The target is a protein from Desulfobacterales that contains a dissimilatory sulphite reductase D domain, and the sequence used here may be just one domain of it. The binding site spans a set of short strands and the helices beside them, offering aromatic and aliphatic side chains, exposed backbone and some positive charge.

Target sequence: MNEIQNKILSVMNDSSLKGKKRLSPIDLGKKLDLAQRELRYEVKSLINQQKLAYWHSGSGTYLMLIKDYNSLNKIEESNG

The binder is a nanobody, numbered sequentially along its chain rather than by an antibody scheme.

Starting sequence: QVQLVESGGGLVQAGASLRLSCAASGSITDGWMPAMGWYRQAPGKQRELVAAIFLEGPFTNYADSVKGRFTISRDRAKNMVYLQMNSLKPEDTAVYYCNFTTPDDDETTESWGQGTQVTVSS

Folding the sequences together gives this model.
Amino acid sequence: MNEIQNKILSVMNDSSLKGKKRLSPIDLGKKLDLAQRELRYEVKSLINQQKLAYWHSGSGTYLMLIKDYNSLNKIEESNG
Amino acid sequence: QVQLVESGGGLVQAGASLRLSCAASGSITDGWMPAMGWYRQAPGKQRELVAAIFLEGPFTNYADSVKGRFTISRDRAKNMVYLQMNSLKPEDTAVYYCNFTTPDDDETTESWGQGTQVTVSS
């Protein structure tokens, strides 16, 4: 991973620990002082590396850590 | 500009199944993180997300109230998105809307279909 990707993950991890597991691409770009096109390139790389996921809600589209996506989107396979 | 047309709604009894279809036309692959989804609005309630699917990657998500009963899917070649609704309950009665959303620049671009009524009688 390059330094920008490490910074993206650091911001996402820090936000997740504070209870905010979904960040919009706009907010993430502002936090990192990155243009959306540059952010898009790095985020797509992190998606391919299975470190990030996409999430859609009524208020917009968000990024999540893959672990948080799996937790929120989990269906109990044991019929729990 | 994306145009969306829903179909497949109707009146059914509780426990039945329906399949909603949404045909999309226009430039649906512009921007990044393009998503299509189904929303519903019951009388006197706010519109809520039912299910979403991203046009890139394997990502889907569902409202808790429909998990295990509803399945969102797409046909990439036909630009179609489907909502398979099984084990329907009276609480599922609503107008169902197809949505297309993509974040771009400082704004989110959204398109909505006209809606299709689903009524589930007991």
């Amino acid at each position: 991973m390059n330094e920008i990707q490490n910074k993206i993950l650091s911001v996402m991890n820090d936000s997740s620990l504070k209870g905010k597991k979904r960040l919009s691409p706009i907010d993430l770009g502002k936090k990192l002082d990155l243009a959306q096109r540059e952010l898009r390139y790095e985020v797509k790389s992190l998606i391919n590396q299975q470190k990030l996921a996409y999430w859609h809600s009524g208020s917009g589209t968000y990024l999540m850590l893959i672990k948080d996506y799996n937790s929120l989107n989990k269906i109990e396979e044991s019929n729990g | 500009q994306v145009q969306l047309v829903e179909s497949g709604g109707g009146l059914v009894q509780a426990g039945a199944s329906l399949r909603l279809s949404c045909a999309a036309s226009g430039s649906i692959t512009d921007g990044w993180m393009p998503a299509m989804g189904w929303y519903r609005q019951a009388p006197g309630k706010q519109r809520e997300l039912v299910a979403a699917i991203f046009l890139e990657g394997p990502f889907t998500n569902y409202a808790d109230s429909v998990k295990g009963r509803f399945t969102i899917s797409r046909d990439r070649a036909k630009n179609m998105v489907y909502l398979q609704m099984n084990s329907l309950k009276p609480e599922d009665t609503a107008v169902y809307y197809c949505n297309f959303t993509t974040p771009d620049d400082d704004e989110t671009t959204e398109s909505w279909g006209q809606g299709t009524q689903v009524t589930v009688s007991s």

All structures and binding effects here are computed predictions, and experiments might show something different.

At the start, the binder's CDR1 lies against the target's Pro25, the helix carrying Arg40 and the adjoining strands. CDR2 follows the target's strand from Ala53 to His56, with framework and CDR3 residues also gathered around His56. Each step applies an edit to the reference, meaning the best design so far, and is compared with it.

The first step, p.Trp32Gln in CDR1, is predicted to impair binding. The tryptophan covers the target's Pro25, Leu39, Arg40 and Val43, whereas with glutamine the nanobody cannot be placed with confidence. A smaller, polar side chain probably cannot stand in for the broad indole ring on this largely nonpolar patch. The edit is dropped.

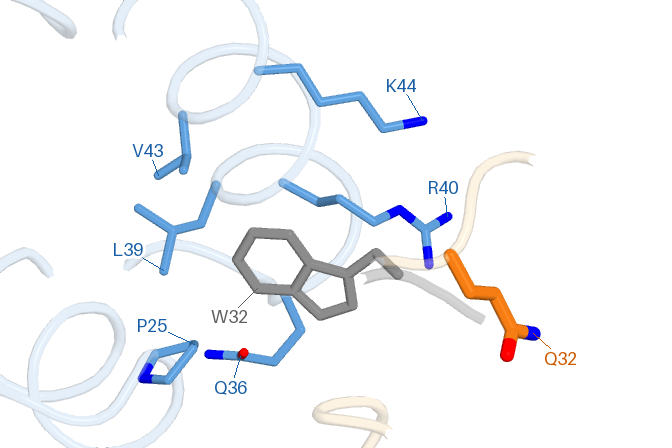
The p.Trp32Gln edit beside target Pro25, Leu39, Arg40 and Val43, with the old side chain gray, the new one orange and target residues blue. The close-ups each come from a single predicted structure, whose polar contacts are dashed; only those that persist from model to model count as bonds in the text.

In CDR2, p.Asn61His is also predicted to impair binding. The asparagine rests against the target's Trp55 and hydrogen bonds to the backbone of its His56. Histidine yields no reliable model of the complex, perhaps because its ring cannot reproduce the small amide's bonding geometry. Asn61 stays.

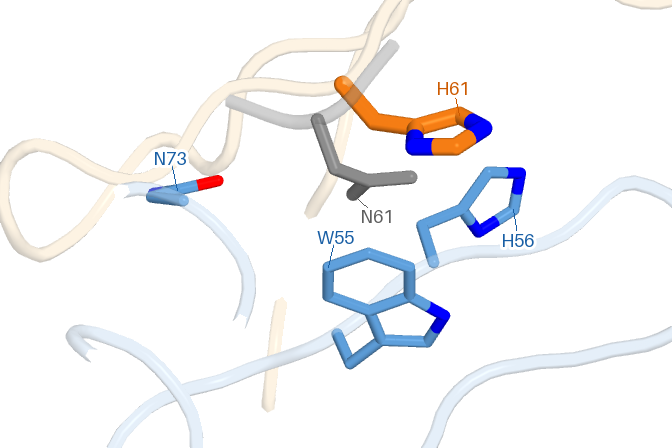
The p.Asn61His edit near target Trp55, His56 and Asn73.

Next comes p.Pro103Leu in CDR3, which is predicted to improve binding. Proline contacts the target's Thr61, while leucine reaches its Pro25 instead. Elsewhere, binder Trp32 gains a hydrogen bond to target Tyr54, and binder Asp106 settles against target Gln36. Leucine plausibly extends the nonpolar cover around Pro25, though removing proline may also let the loop adjust. This design becomes the reference.

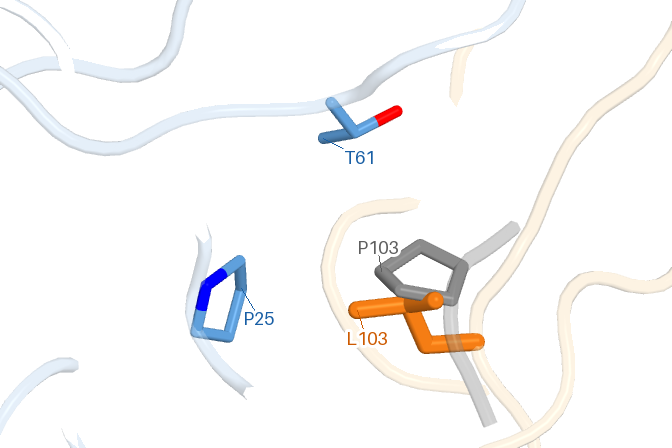
The p.Pro103Leu edit with target Pro25 and Thr61.

With p.Asp30Thr in CDR1, predicted binding is essentially unchanged. The aspartate only grazes the target's Arg40, and threonine has no persistent partner. Binder Asp106 also loses its contact with target Gln36. Neither that contact nor the charge at position 30 appears to contribute much, and the reference is unchanged.

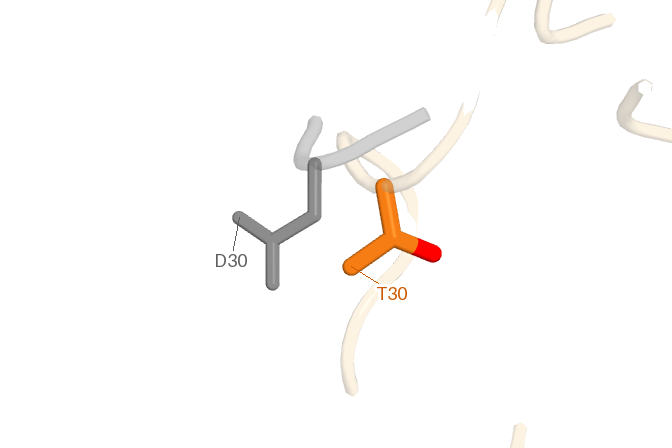
The p.Asp30Thr edit, with no target residue near enough to draw.

Back in CDR2, p.Asn61Arg is predicted to impair binding severely. Where asparagine fits against the target's Trp55 and His56 backbone, arginine leaves the binding position unresolved. Like histidine, it is larger than asparagine and may not suit so close an approach to the strand. It is discarded.

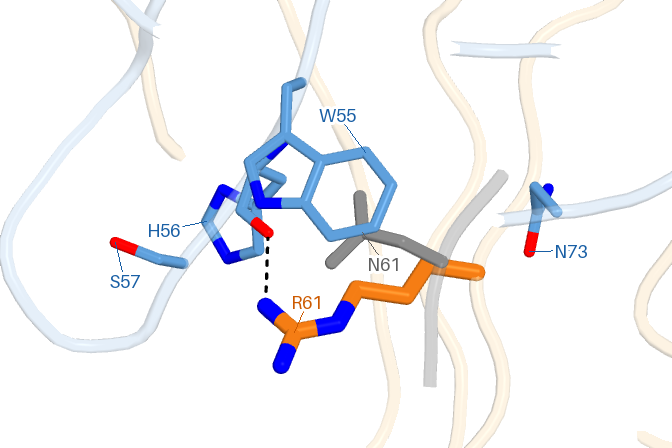
The p.Asn61Arg edit near target Trp55, His56, Ser57 and Asn73.

The step p.Phe54Tyr, also in CDR2, is predicted to impair binding sharply. The binder's phenylalanine nestles among the target's Tyr54, Trp55, His56 and Thr61, and no trustworthy arrangement emerges with tyrosine. The only addition is a hydroxyl, which may lack room or a hydrogen bonding partner here. Phenylalanine is retained.

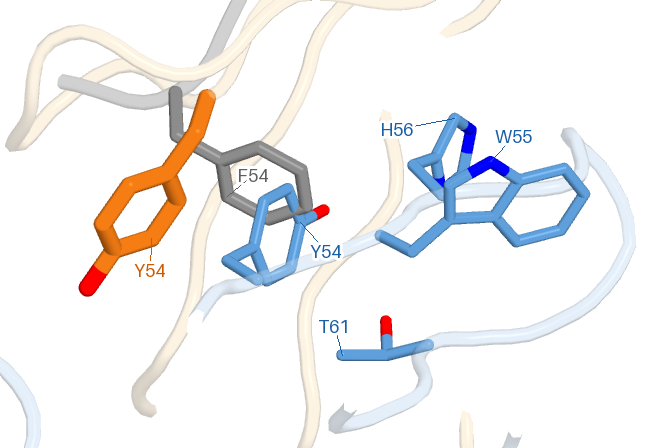
The p.Phe54Tyr edit among target Tyr54, Trp55, His56 and Thr61.

At the same position, p.Phe54Met leaves predicted binding about level. Methionine keeps contact with the target's Tyr54 and Thr61 but not Trp55 or His56, and binder Leu49 also comes away from His56. This suggests that a flexible, nonpolar side chain can do the job without an aromatic ring. With no gain, the edit is not carried forward.

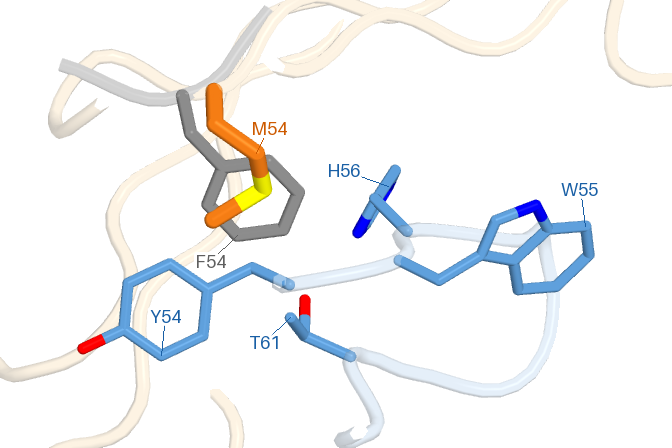
The p.Phe54Met edit among target Tyr54, Trp55, His56 and Thr61.

In CDR1, p.Met33Phe is predicted to impair binding greatly. The methionine threads between the target's Pro25, Tyr54, Thr61, Tyr62 and Leu63, while the phenylalanine variant has no dependable docked structure. A rigid ring probably cannot follow the same space as the flexible chain. Met33 remains.

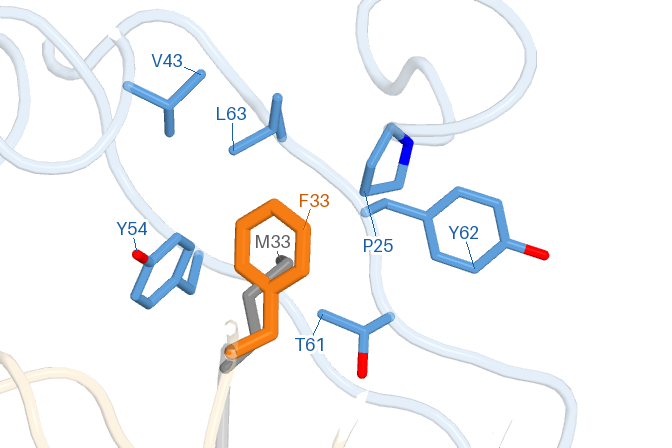
The p.Met33Phe edit near target Pro25, Tyr54, Thr61, Tyr62 and Leu63.

The CDR2 edit p.Glu56Asp makes little difference to predicted binding. The glutamate forms a salt bridge with target Lys44 in the starting model, but in the current reference it merely brushes target Tyr54. Aspartate makes only glancing contact with both. Such loose interactions would explain why shortening the acid matters little. Glutamate is kept.

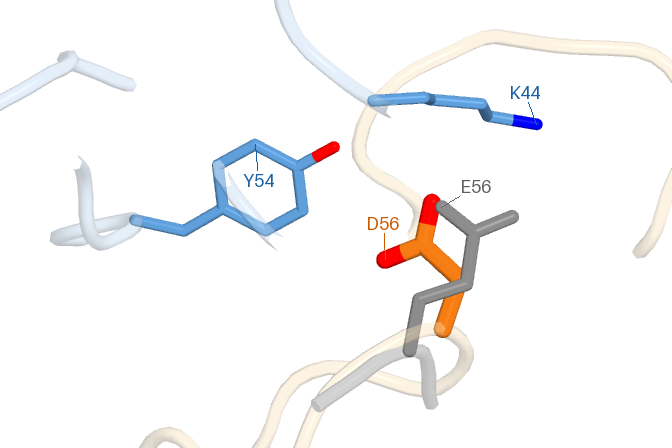
The p.Glu56Asp edit with target Lys44 and Tyr54.

Returning to binder position 54, p.Phe54His is predicted to impair binding. Histidine still meets the target's Tyr54, His56 and Thr61, but loses Trp55. Methionine gives up that contact too at no apparent cost, so polarity is the likelier problem, which would also fit the tyrosine result. The reference stands.

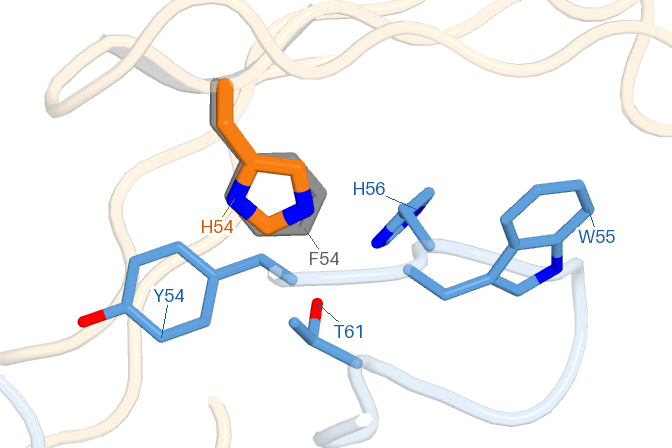
The p.Phe54His edit among target Tyr54, Trp55, His56 and Thr61.

For p.Asn61Trp in CDR2, the edit is predicted to impair binding. Tryptophan spreads across the target's Trp55, His56 and Ser57, and binder Leu49 picks up target Gly58, but the hydrogen bond to the His56 backbone is gone. So are the hydrogen bonds from binder Trp32 to target Tyr54 and from binder Tyr39 to target His56, along with binder Thr101's contact with His56. Extra bulk seems to disturb the surrounding network more than it adds useful surface. Asparagine stays in place.

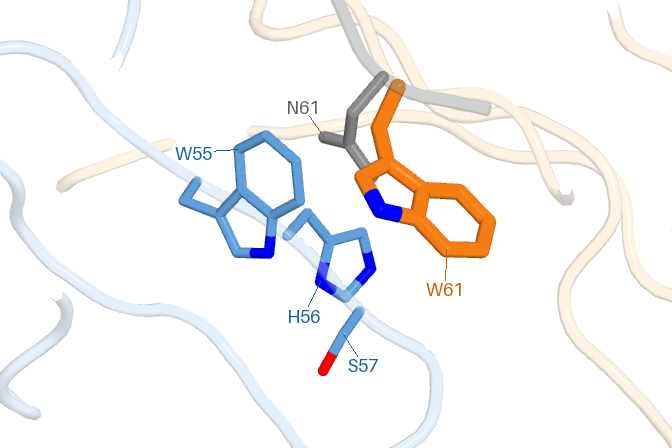
The p.Asn61Trp edit with target Trp55, His56 and Ser57.

Nearby in CDR2, p.Phe59Leu is predicted to impair binding heavily. The phenylalanine sits among the target's Ile47, Ala53, Tyr54 and Tyr69, and with leucine the binder's placement becomes uncertain. Leucine is nonpolar too, so the size or flat shape of the ring is probably what this patch needs. The edit is set aside.

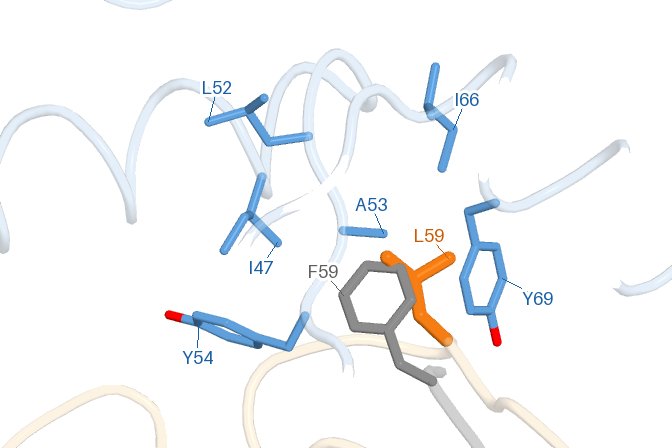
The p.Phe59Leu edit near target Ile47, Ala53, Tyr54 and Tyr69.

The CDR1 edit p.Ala35Val is predicted to improve binding. In the reference, the alanine no longer makes steady contact with the target, whereas valine reaches the target's His56. Its added methyl groups probably fill a small gap beside that ring. Binder Asp106 parts from target Gln36, but the balance is favorable, and Val35 joins Leu103 in the new reference.

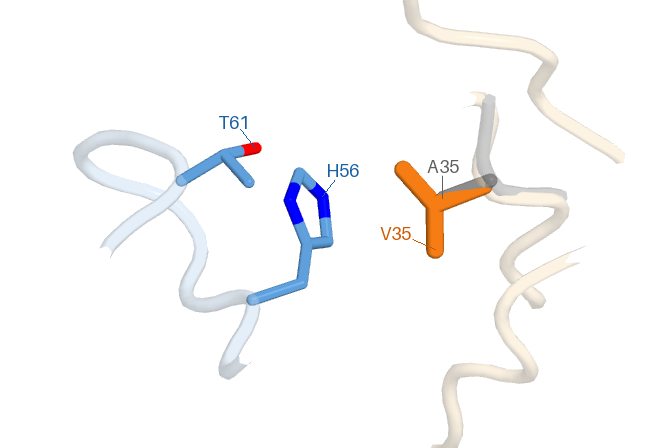
The p.Ala35Val edit with target His56 and Thr61.

On this background, p.Trp32Leu in CDR1 is predicted to impair binding drastically. Tryptophan provides both cover for the target's Pro25, Leu39, Arg40 and Val43 and a hydrogen bond to its Tyr54. Leucine produces no convincing complex. Taken with glutamine, this suggests that neither a polar group nor a smaller nonpolar chain can replace the indole. Trp32 is kept.

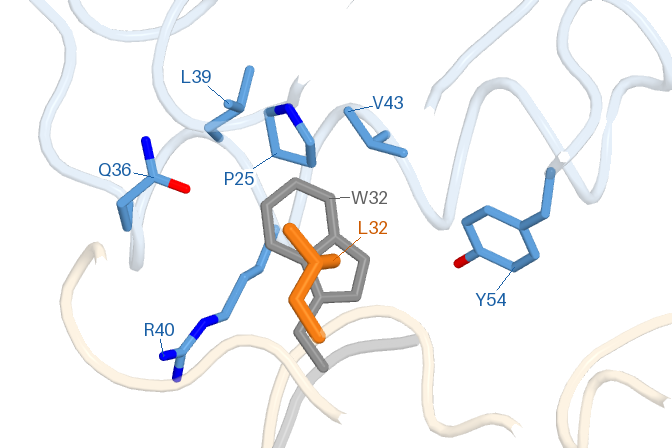
The p.Trp32Leu edit near target Pro25, Leu39, Arg40, Val43 and Tyr54.

In CDR3, p.Asp106Glu has no clear effect on predicted binding. Aspartate just skims the target's Ile26, while the longer glutamate lies against its Gln36. Contact with Gln36 has come and gone without tracking the outcomes, so it appears peripheral. The edit is not adopted.

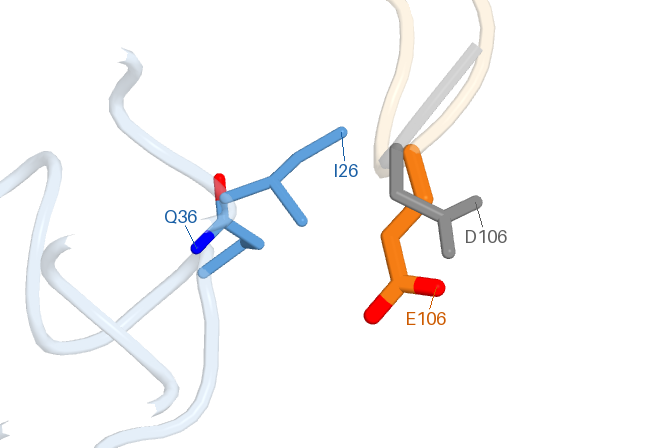
The p.Asp106Glu edit with target Ile26 and Gln36.

With p.Met33Leu in CDR1, the edit is predicted to impair binding by a wide margin. Leucine retains the target's Pro25, Tyr54 and Thr61 but misses Tyr62 and Leu63. Binder Leu103 gains contact with target Ile26, while binder Trp32 loses its hydrogen bond to target Tyr54. Since both a ring and a shorter, branched chain fare poorly, methionine's slender reach seems to matter. Met33 is retained.

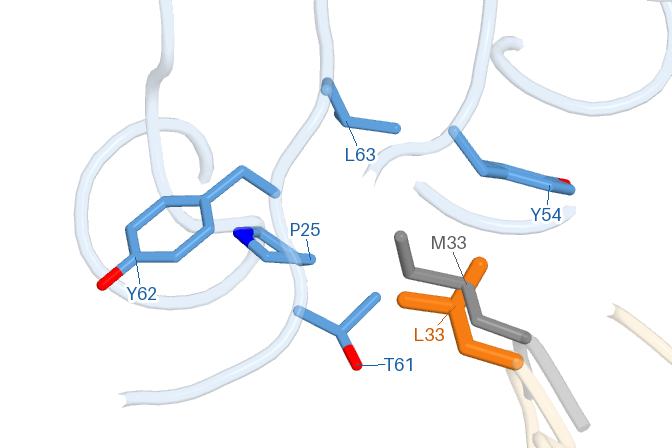
The p.Met33Leu edit near target Pro25, Tyr54, Thr61, Tyr62 and Leu63.

The step p.Met36Ile, in CDR1, is predicted to improve binding. Neither side chain makes lasting contact with the target, so the contacts do not explain the gain. An indirect effect on the nanobody's own packing is possible. The edit is carried forward.

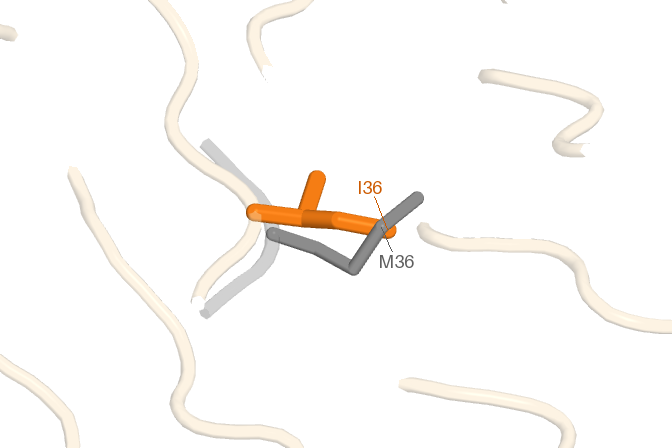
The p.Met36Ile edit, with no target residue within drawing range.

The best design overall combines p.Ala35Val, p.Met36Ile and p.Pro103Leu. It is predicted to bind far better than the starting nanobody, although its modelled interface is only moderately confident.

Final sequence: QVQLVESGGGLVQAGASLRLSCAASGSITDGWMPVIGWYRQAPGKQRELVAAIFLEGPFTNYADSVKGRFTISRDRAKNMVYLQMNSLKPEDTAVYYCNFTTLDDDETTESWGQGTQVTVSS

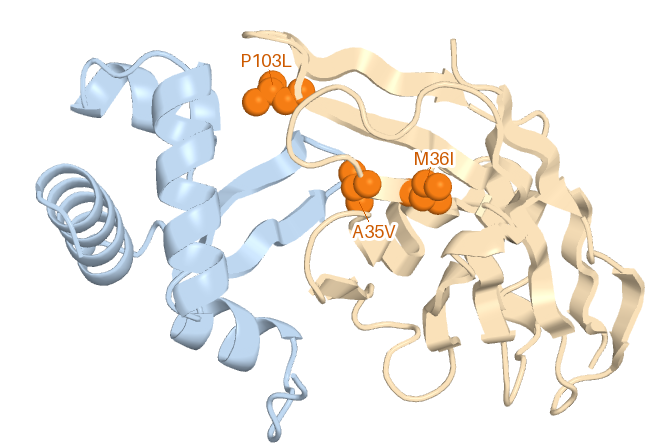
The final complex, with the target pale blue, the binder pale orange and side chains that differ from the start as orange spheres.

The predictions favor a binder that covers the target's nonpolar patches with closely matched shapes. That means tryptophan at binder position 32 over target Pro25 and the Arg40 helix, methionine at 33 reaching toward target Leu63, and phenylalanine at 59 between target Ile47 and Tyr69. Binder position 54 suits a nonpolar side chain, either phenylalanine or methionine. Position 61 favors the compact asparagine, bonded to the target's His56 backbone. The final model also holds hydrogen bonds from binder Tyr39 to target His56 and from the binder's Thr60 backbone to target Tyr69 and Asn73, though no step edits these positions.

The predicted gains come from aliphatic side chains: valine at binder position 35 against target His56, leucine at 103 against target Pro25 and Ile26, and isoleucine at 36 with no steady target contact. The edits tried at the acidic binder positions 30, 56 and 106 make little difference. The predictions argue against smaller residues at 32 or 59, a ring or branch at 33, polar groups at 54 and added bulk at 61.